# Designing a minibinder against beta-glucosidase

The target is a beta-glucosidase from leotiomyceta, possibly a single domain of it.

Target sequence: MNITPRYEFGFGLSYTAFELGNGGKVEASSLSNNSLSAKPNPDVKVEVGGHPELWEDVAIVTARVSNVGKVAGHTVPQLYVSFPSSTPRGTPIRVLRGFERVYLAAGETAEVSFRLKRRDVSYWDSDDQAWVVPEGVFTFNVGFSSRDLRGQGELKLR

Starting binder: MTETYYVDMAVKMDDEGIFVVVDAEDVDTLFFYAPSPEDLPESVTVEIEDDDGETVEVTIPKESFLEVLRRGNDSGSGQVVTVIER

A model of the two together, with the target as the first chain:
């Protein structure tokens, strides 16, 4: 039998303590010079796996993570995205869109980055049969579990 | 009895292997690692608390992780409907 990955009771906890540095600041920036279009380019052939523009990076979210304890350890900062209030009803309010695994010595701080693809900031519009980037402000929450969110940032993509 | 749960997953693969984060209703997020696709478990079971405070198991088959990897190999979002038979 090969190695079987397992989770531990209290997964997300460690033998040391982690915090978001810089006062919990989460920064979000567009990777486009212009506002995103609502939909991918309709003239491009849709491939298996969806429209190729869905996989292009459109935003980056950064935060600092500090080991404020006395022993080295791993932590898994996670990014949860909240869609703008303009997003049609039925779209999940907050969704997991990324994580990073970092190893930090006691007292060490590192910057973590989450690159977001067009699909990550799109909802499925069943009437239009298309992935749509909503107009308005996204909120990006960073934490160490879905129930341990430590900071947030905002970004308008269109 | 059959209950439906929504599970969101993010899956990454790099030179060190495959990393999975699972976020399910009323369950703290789970993280696990496999050195290669062959090392992924045939399923992952998470224990959650339903609206009545009862502990239930939600089983996520390996095929779900492989589908997320096939789509984008960074992260995926989606609702995974898992049926629990009792």
């Amino acid at each position: 039998m090969n190695i079987t990955p397992r989770y531990e009771f209290g997964f997300g906890l460690s033998y040391t303590a982690f915090e978001l540095g810089n006062g919990g600041k989460v920064e979000a920036s567009s990777l486009s010079n212009n506002s995103l279009s609502a939909k991918p380019n309709p003239d491009v052939k849709v491939e298996v796996g969806g429209h190729p523009e869905l996989w292009e990076d459109v935003a980056i979210v950064t935060a600092r993570v500090s080991n404020v304890g006395k022993v080295a350890g791993h932590t898994v900062p996670q990014l949860y995205v909240s869609f703008p209030s303009s997003t049609p009803r039925g779209t999940p309010i907050r969704v997991l869109r990324g994580f990073e695994r970092v190893y930090l010595a006691a007292g060490e701080t590192a910057e973590v980055s989450f690159r977001l693809k067009r699909r990550d900031v799109s909802y499925w519009d069943s009437d239009d049969q298309a992935w749509v980037v909503p107009e308005g402000v996204f909120t990006f929450n960073v934490g160490f579990s879905s129930r341990d969110l430590r900071g947030q940032g905002e970004l308008k993509l269109r | 009895m059959t209950e439906t749960y929504y599970v969101d997953m993010a899956v990454k693969m790099d030179d060190e292997g495959i990393f999975v984060v699972v976020d399910a209703e009323d369950v703290d997020t789970l993280f696990f690692y496999a050195p290669s696709p062959e090392d992924l478990p045939e399923s992952v079971t998470v224990e959650i608390e339903d609206d009545d405070g009862e502990t239930v198991e939600v089983t996520i088959p390996k095929e779900s992780f492989l589908e997320v990897l096939r789509r984008g190999n960074d992260s995926g979002s989606g609702q995974v409907v898992t049926v629990i038979e009792r």

Every structure and binding outcome here comes from computation, not experiment.

1. Against the starting design, our first running best, Tyr33Asn likely loses on binding. The binder's Tyr33, on strand 3, only grazes target Pro5, yet with asparagine no reliable complex emerges. So faint a contact does not explain the loss.

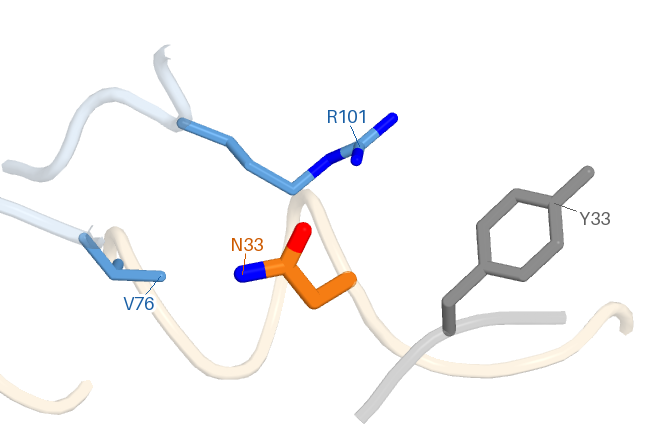
Tyr33Asn laid onto the earlier pose near target Val76 and Arg101, with the old side chain gray, the new one orange and target residues blue. Here and below, any dashes link polar atoms that lie close in one sampled model; only those that persist from model to model count as bonds in the text.

2. The binder with Lys12Arg/Tyr33Asp/Thr59Asp is predicted to underperform the running best badly. Lys12, on strand 1, packs against target Phe99, hydrogen-bonds to its backbone and forms a salt bridge with Glu100; binder Thr59 has no steady contact. The candidate cannot be placed with confidence. Arginine keeps the charge but may fit poorly, though the added aspartates could equally be responsible.

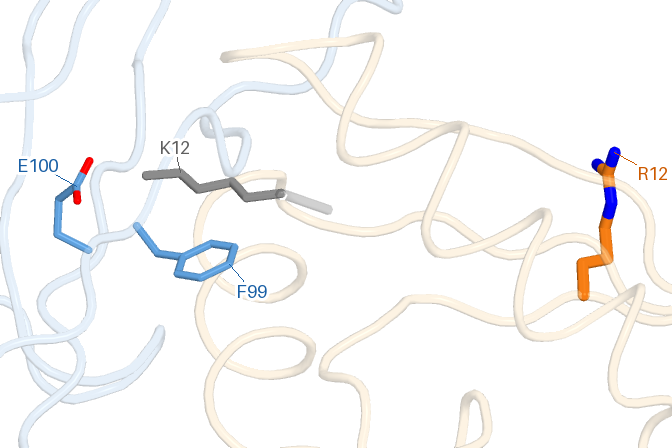
Lys12Arg laid onto the earlier pose, with target Phe99 and Glu100.

3. Thr29Val likely makes a tighter binder than the running best. This loop threonine hydrogen-bonds to target Gln78 and rests on Ser146; valine, similar in shape but nonpolar, packs against Gln78 and Ser145. The pose shifts: binder Asp23 reaches target Tyr80 and binder Arg71 reaches target Trp55, while binder Asp28 loses its hydrogen bond to target Ser145. Packing here seems worth more than the hydroxyl, and Val29 is carried forward.

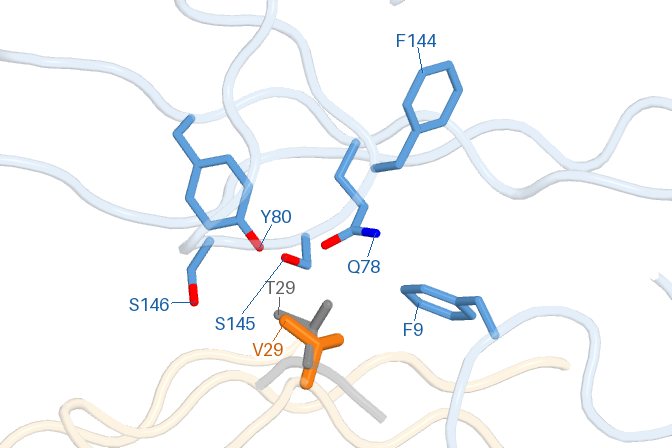
Thr29Val with target Gln78, Tyr80, Ser145 and Ser146.

4. According to the prediction, Val27Gln/Ser75Asp/Ser77Arg makes the binder much worse at holding the target. Binder Val27 and Ser75 barely reach the target, but Ser77, on strand 6, lies against target Arg97 and hydrogen-bonds to Asp120. The candidate has no dependable pose. A long, positive side chain beside Arg97 is a plausible cause, though this candidate does not isolate it.

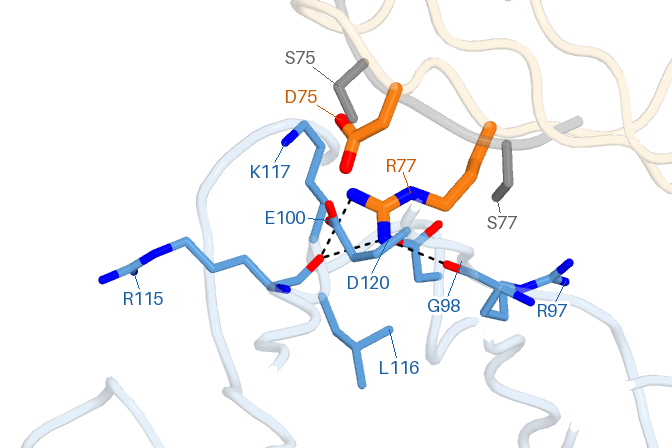
Ser77Arg and Ser75Asp with target Arg97, Lys117 and Asp120.

5. With Asp14Asn/Phe19Leu/Glu42Tyr, the binder's modelled hold on the target loosens sharply. Of the original residues, only Phe19, on strand 2, makes steady contact, packing against target Phe99 and Arg101. No convincing complex forms. An aromatic ring suits both a neighboring ring and arginine's flat, charged end, so leucine may be a poor substitute, although the other mutations may contribute.

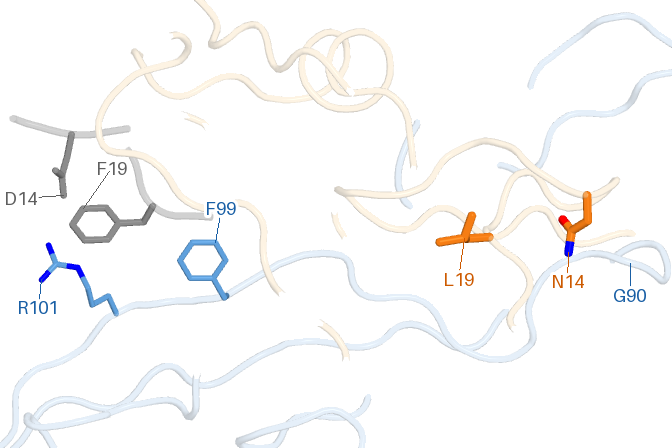
Phe19Leu and Asp14Asn laid onto the earlier pose, with target Gly90, Phe99 and Arg101.

6. Carrying Asp28Asn/Leu30Phe/Glu42Val, the binder is expected to bind about like the running best. In the loop, Asn28 trades aspartate's salt bridge with target Arg147 and contact with Arg6 for packing on Pro5. Binder Phe30 covers target Pro5 and Arg6 as leucine did, and binder Val42 brushes target Met1. Binder Asp23 and Val29 lose contacts. This edge of the interface appears tolerant, but none of these mutations is kept.

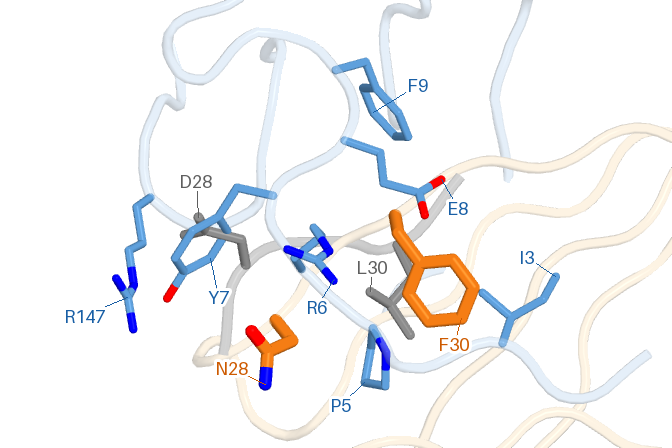
Leu30Phe and Asp28Asn with target Pro5, Arg6 and Arg147.

7. Against the running best, Ala10Tyr/Glu16Asp/Ser77Asn likely loses heavily on binding. Ala10, on strand 1, sits against target Leu96 and Phe99, while binder Glu16 forms a salt bridge from its loop to target Arg101. The candidate finds no reliable pose. Tyrosine may be too large, aspartate too short and asparagine unable to copy Ser77's hydrogen bond; these effects cannot be separated.

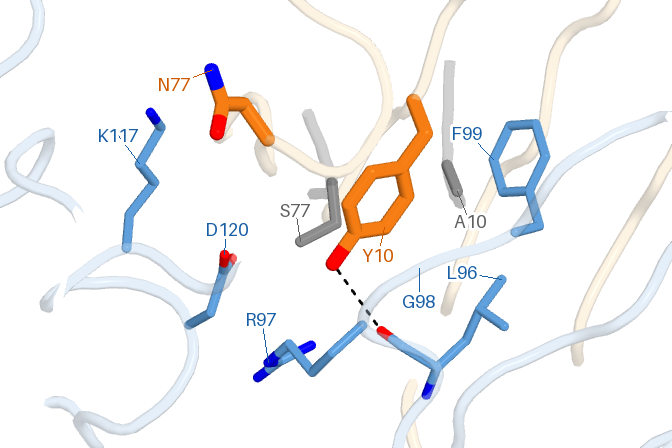
Ala10Tyr and Ser77Asn with target Leu96, Arg97, Phe99 and Asp120.

8. The binder with Glu16Arg/Val21Thr/Pro41Ser is predicted to fall far short of the running best. Arginine puts a positive charge where Glu16 paired with target Arg101. Threonine brings a hydroxyl to strand 2, where Val21 packed on nonpolar target Leu96 and Phe99. Binder Pro41 had no steady contact. Charge repulsion or a buried polar group could each explain why no trustworthy complex emerges.

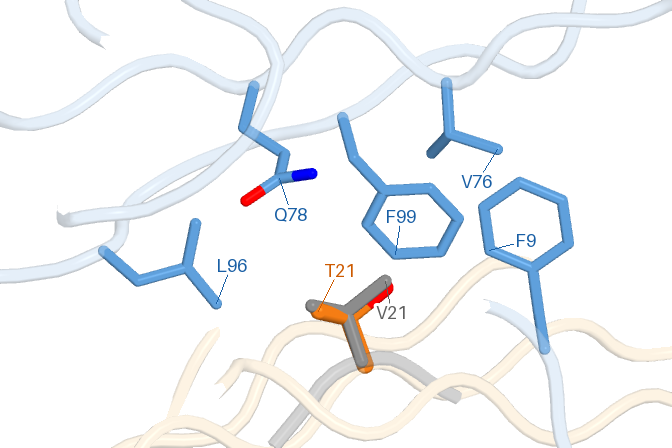
Val21Thr with target Val76, Leu96 and Phe99.

9. Ser43Pro likely makes a looser binder than the running best. Neither residue at this strand 4 position touches the target steadily, but the pose shifts. Binder Asp8 gains a salt bridge with target Arg97, while binder Asp23, Val29 and Leu30 lose contacts with target Ser146, Ser145 and Arg6, respectively. Proline restricts the backbone and lacks an amide hydrogen, so it may act by distorting the strand.

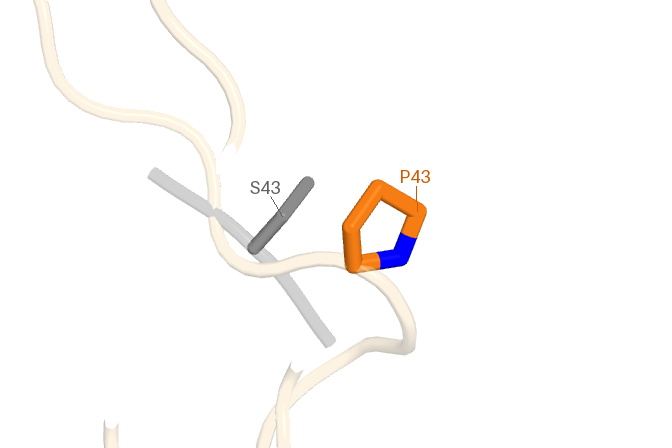
Ser43Pro, with the old binder laid onto the new pose and no target residue close enough to draw.

10. According to the prediction, Asp8Ser/Phe19Arg/Arg71Lys makes the binder worse at holding the target. On strand 1, Ser8 gives up packing on target Val95 and only skims Tyr80 and Leu96. Binder Arg19 keeps target Phe99 but loses Arg101. On the helix, Lys71 loses arginine's packing on target Trp55 and hydrogen bond to the Gly49 backbone. The shifted pose adds hydrogen bonds from binder Lys12 and Ser77, apparently too little to offset the lost packing.

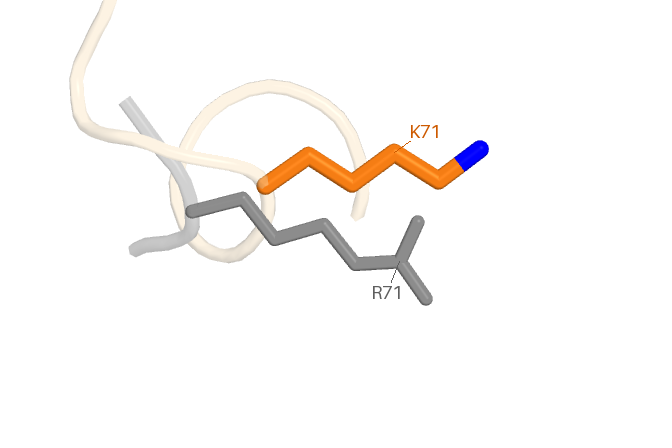
Arg71Lys, with the old binder laid onto the new pose and no target residue near enough to show.

11. With Ser77Thr, the binder's predicted hold loosens. Threonine retains a hydroxyl like the one serine offers target Asp120, yet the complex becomes uncertain. Its extra methyl group may crowd target Arg97. A tight space would also fit the results with arginine and asparagine here, and this time the mutation stands alone.

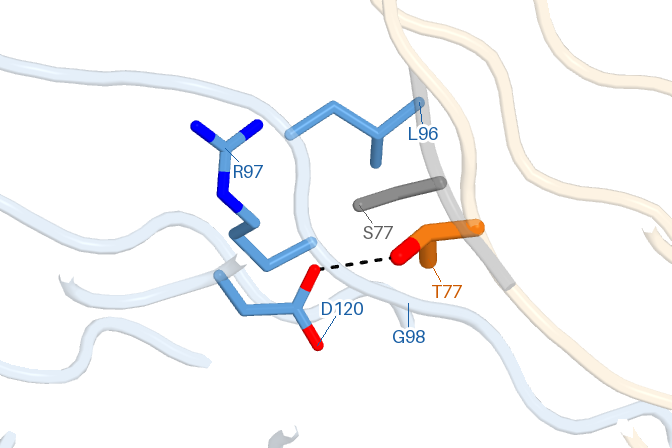
Ser77Thr with target Leu96, Arg97, Gly98 and Asp120.

12. Carrying Asp23Tyr/Tyr33Asn/Val83Thr, the binder is expected to bind better than the running best. On strand 2, Tyr23 keeps aspartate's contacts with target Tyr80 and Leu96 and replaces the hydrogen bond to Ser146 with packing. Binder Asp8 gains a hydrogen bond to the target's Leu96 backbone and a salt bridge with Arg97. Binder Asn33 only brushes target Arg6, and binder Thr83 makes no steady contact. A ring suits this partly nonpolar patch, making Tyr23 the likeliest contributor, though it is not tested alone. All three mutations are kept, including Tyr33Asn, which lost by itself in the starting design.

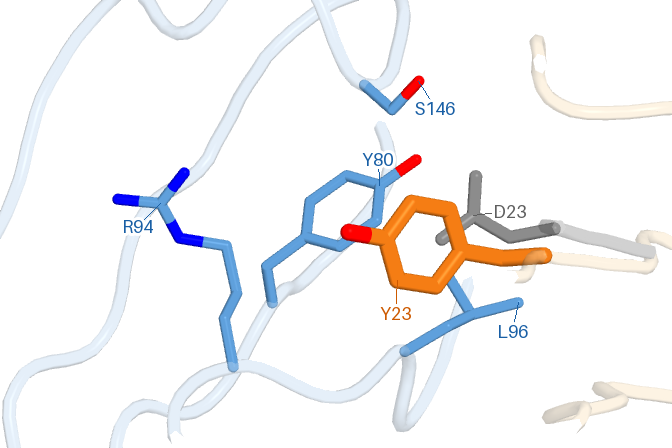
Asp23Tyr with target Tyr80, Arg94, Leu96 and Ser146.

13. Against the running best, Ala10Asp/Phe19Asp/Leu30Ala likely loses by a wide margin. Binder Ala10 packs on target Leu96, Gly98 and Phe99, binder Phe19 on target Phe99 and Arg101, and binder Leu30 on target Arg6. The candidate has no credible pose. Burying carboxylates against a nonpolar surface is costly, which may matter more than shortening Leu30.

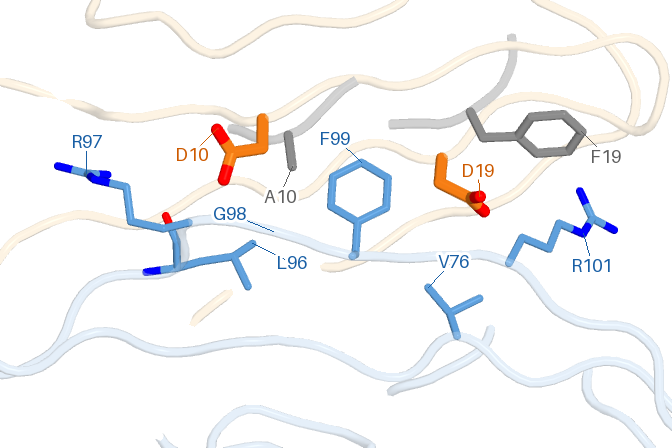
Ala10Asp and Phe19Asp with target Leu96, Gly98, Phe99 and Arg101.

14. The binder with Val27Glu/Phe31Asn/Gly72Asn is predicted to underperform the running best severely. On strand 3, Phe31 lightly touches target Arg6, Tyr7 and Phe99, whereas Asn31 grazes Glu8, Phe9 and Gly10. Binder Glu27 stays peripheral, and position 72 loses its faint contact with target Lys117. The pose shifts, bringing binder Leu30 and Phe32 onto target Phe9 but separating binder Tyr6, Asp14 and Arg71 from target Gly90, Arg101 and Gly49, respectively. The lost ring may have helped seat the binder, though its light contacts leave that uncertain.

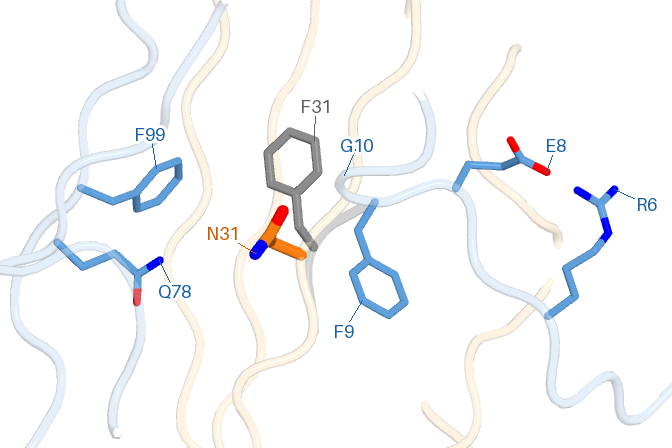
Phe31Asn with target Arg6, Glu8, Phe9, Gly10 and Phe99.

15. Leu30Arg/Asp39Ser/Arg71Leu likely makes a tighter binder than the running best. Binder Arg30 packs on target Pro5, where leucine lay on Arg6, and position 39 has no steady contact either way. Binder Leu71 keeps arginine's packing on target Gly49 and Trp55. Leucine may cover the tryptophan without the cost of partly burying a charge, but the contacts change too little to assign credit. All three mutations are carried forward.

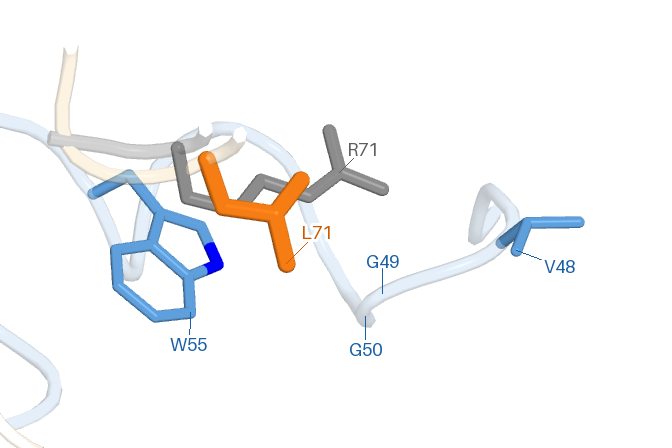
Arg71Leu with target Val48, Gly49, Gly50 and Trp55.

16. According to the prediction, Val21Leu/Pro41Glu/Phe65Ile makes the binder worse at holding the target. Binder Leu21 keeps target Phe99 and reaches Phe11 and Gln78, but leaves Leu96. Binder Glu41 packs on target Asn2 and Ile3, and binder Ile65, like phenylalanine before it, has no steady contact. Binder Ser77 gains a backbone hydrogen bond to target Arg119, but binder Tyr6 loses target Gly90 and Pro92, and binder Asp8 stops packing on target Leu96. The larger leucine may lift strand 1 away, or the other mutations may disturb the fold.

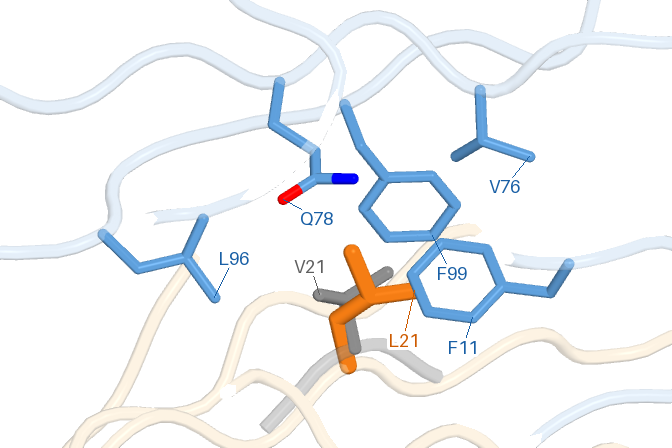
Val21Leu with target Phe11, Gln78, Leu96 and Phe99.

The best design overall is candidate 15, which carries Asp23Tyr/Thr29Val/Leu30Arg/Tyr33Asn/Asp39Ser/Arg71Leu/Val83Thr. It is predicted to bind far better than the starting design, with a confidently modelled interface.

Final binder: MTETYYVDMAVKMDDEGIFVVVYAEDVDVRFFNAPSPESLPESVTVEIEDDDGETVEVTIPKESFLEVLRLGNDSGSGQVVTTIER

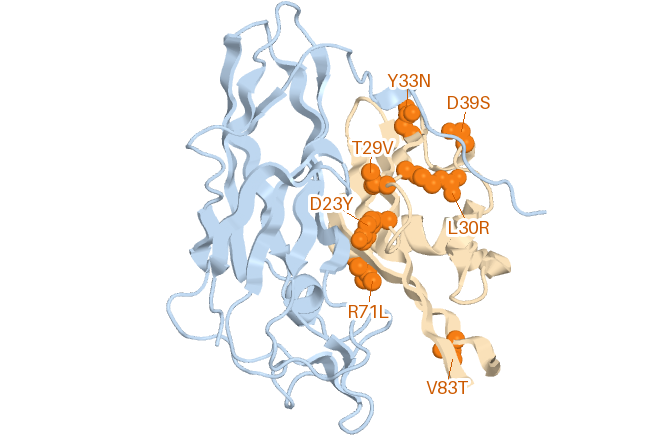
The final complex, with the target pale blue, the binder pale orange and side chains that differ from the start as orange spheres.

The predictions favor a closely fitted nonpolar center over target Leu96 and Phe99, with a small Ala10, a compact Val21 and aromatic Phe19 and Tyr23 on the binder. Around it, binder Val29 rests on target Ser145 and Ser146, binder Leu71 covers target Trp55, and binder Phe31 packs on target Tyr7, Phe11, Val76 and Gln78. Binder Tyr6 holds target Gly90 and Pro92.

At the rim, the favored design pairs opposite charges: binder Asp8 with target Arg97, binder Lys12 with target Glu100, binder Asp14 and Glu16 with target Arg101, and binder Asp28 with target Arg147, although that last pair appears dispensable. Binder position 77 does best as a small serine beside target Arg97, while position 30 accepts varied large side chains.

The predictions argue against enlarging binder Ser77 or placing proline at 43. More tentatively, since those mutations come in groups, they disfavor bulk or charge at 10, a polar or larger residue at 21, a positive charge at 16, and removing the rings at 19 and 31.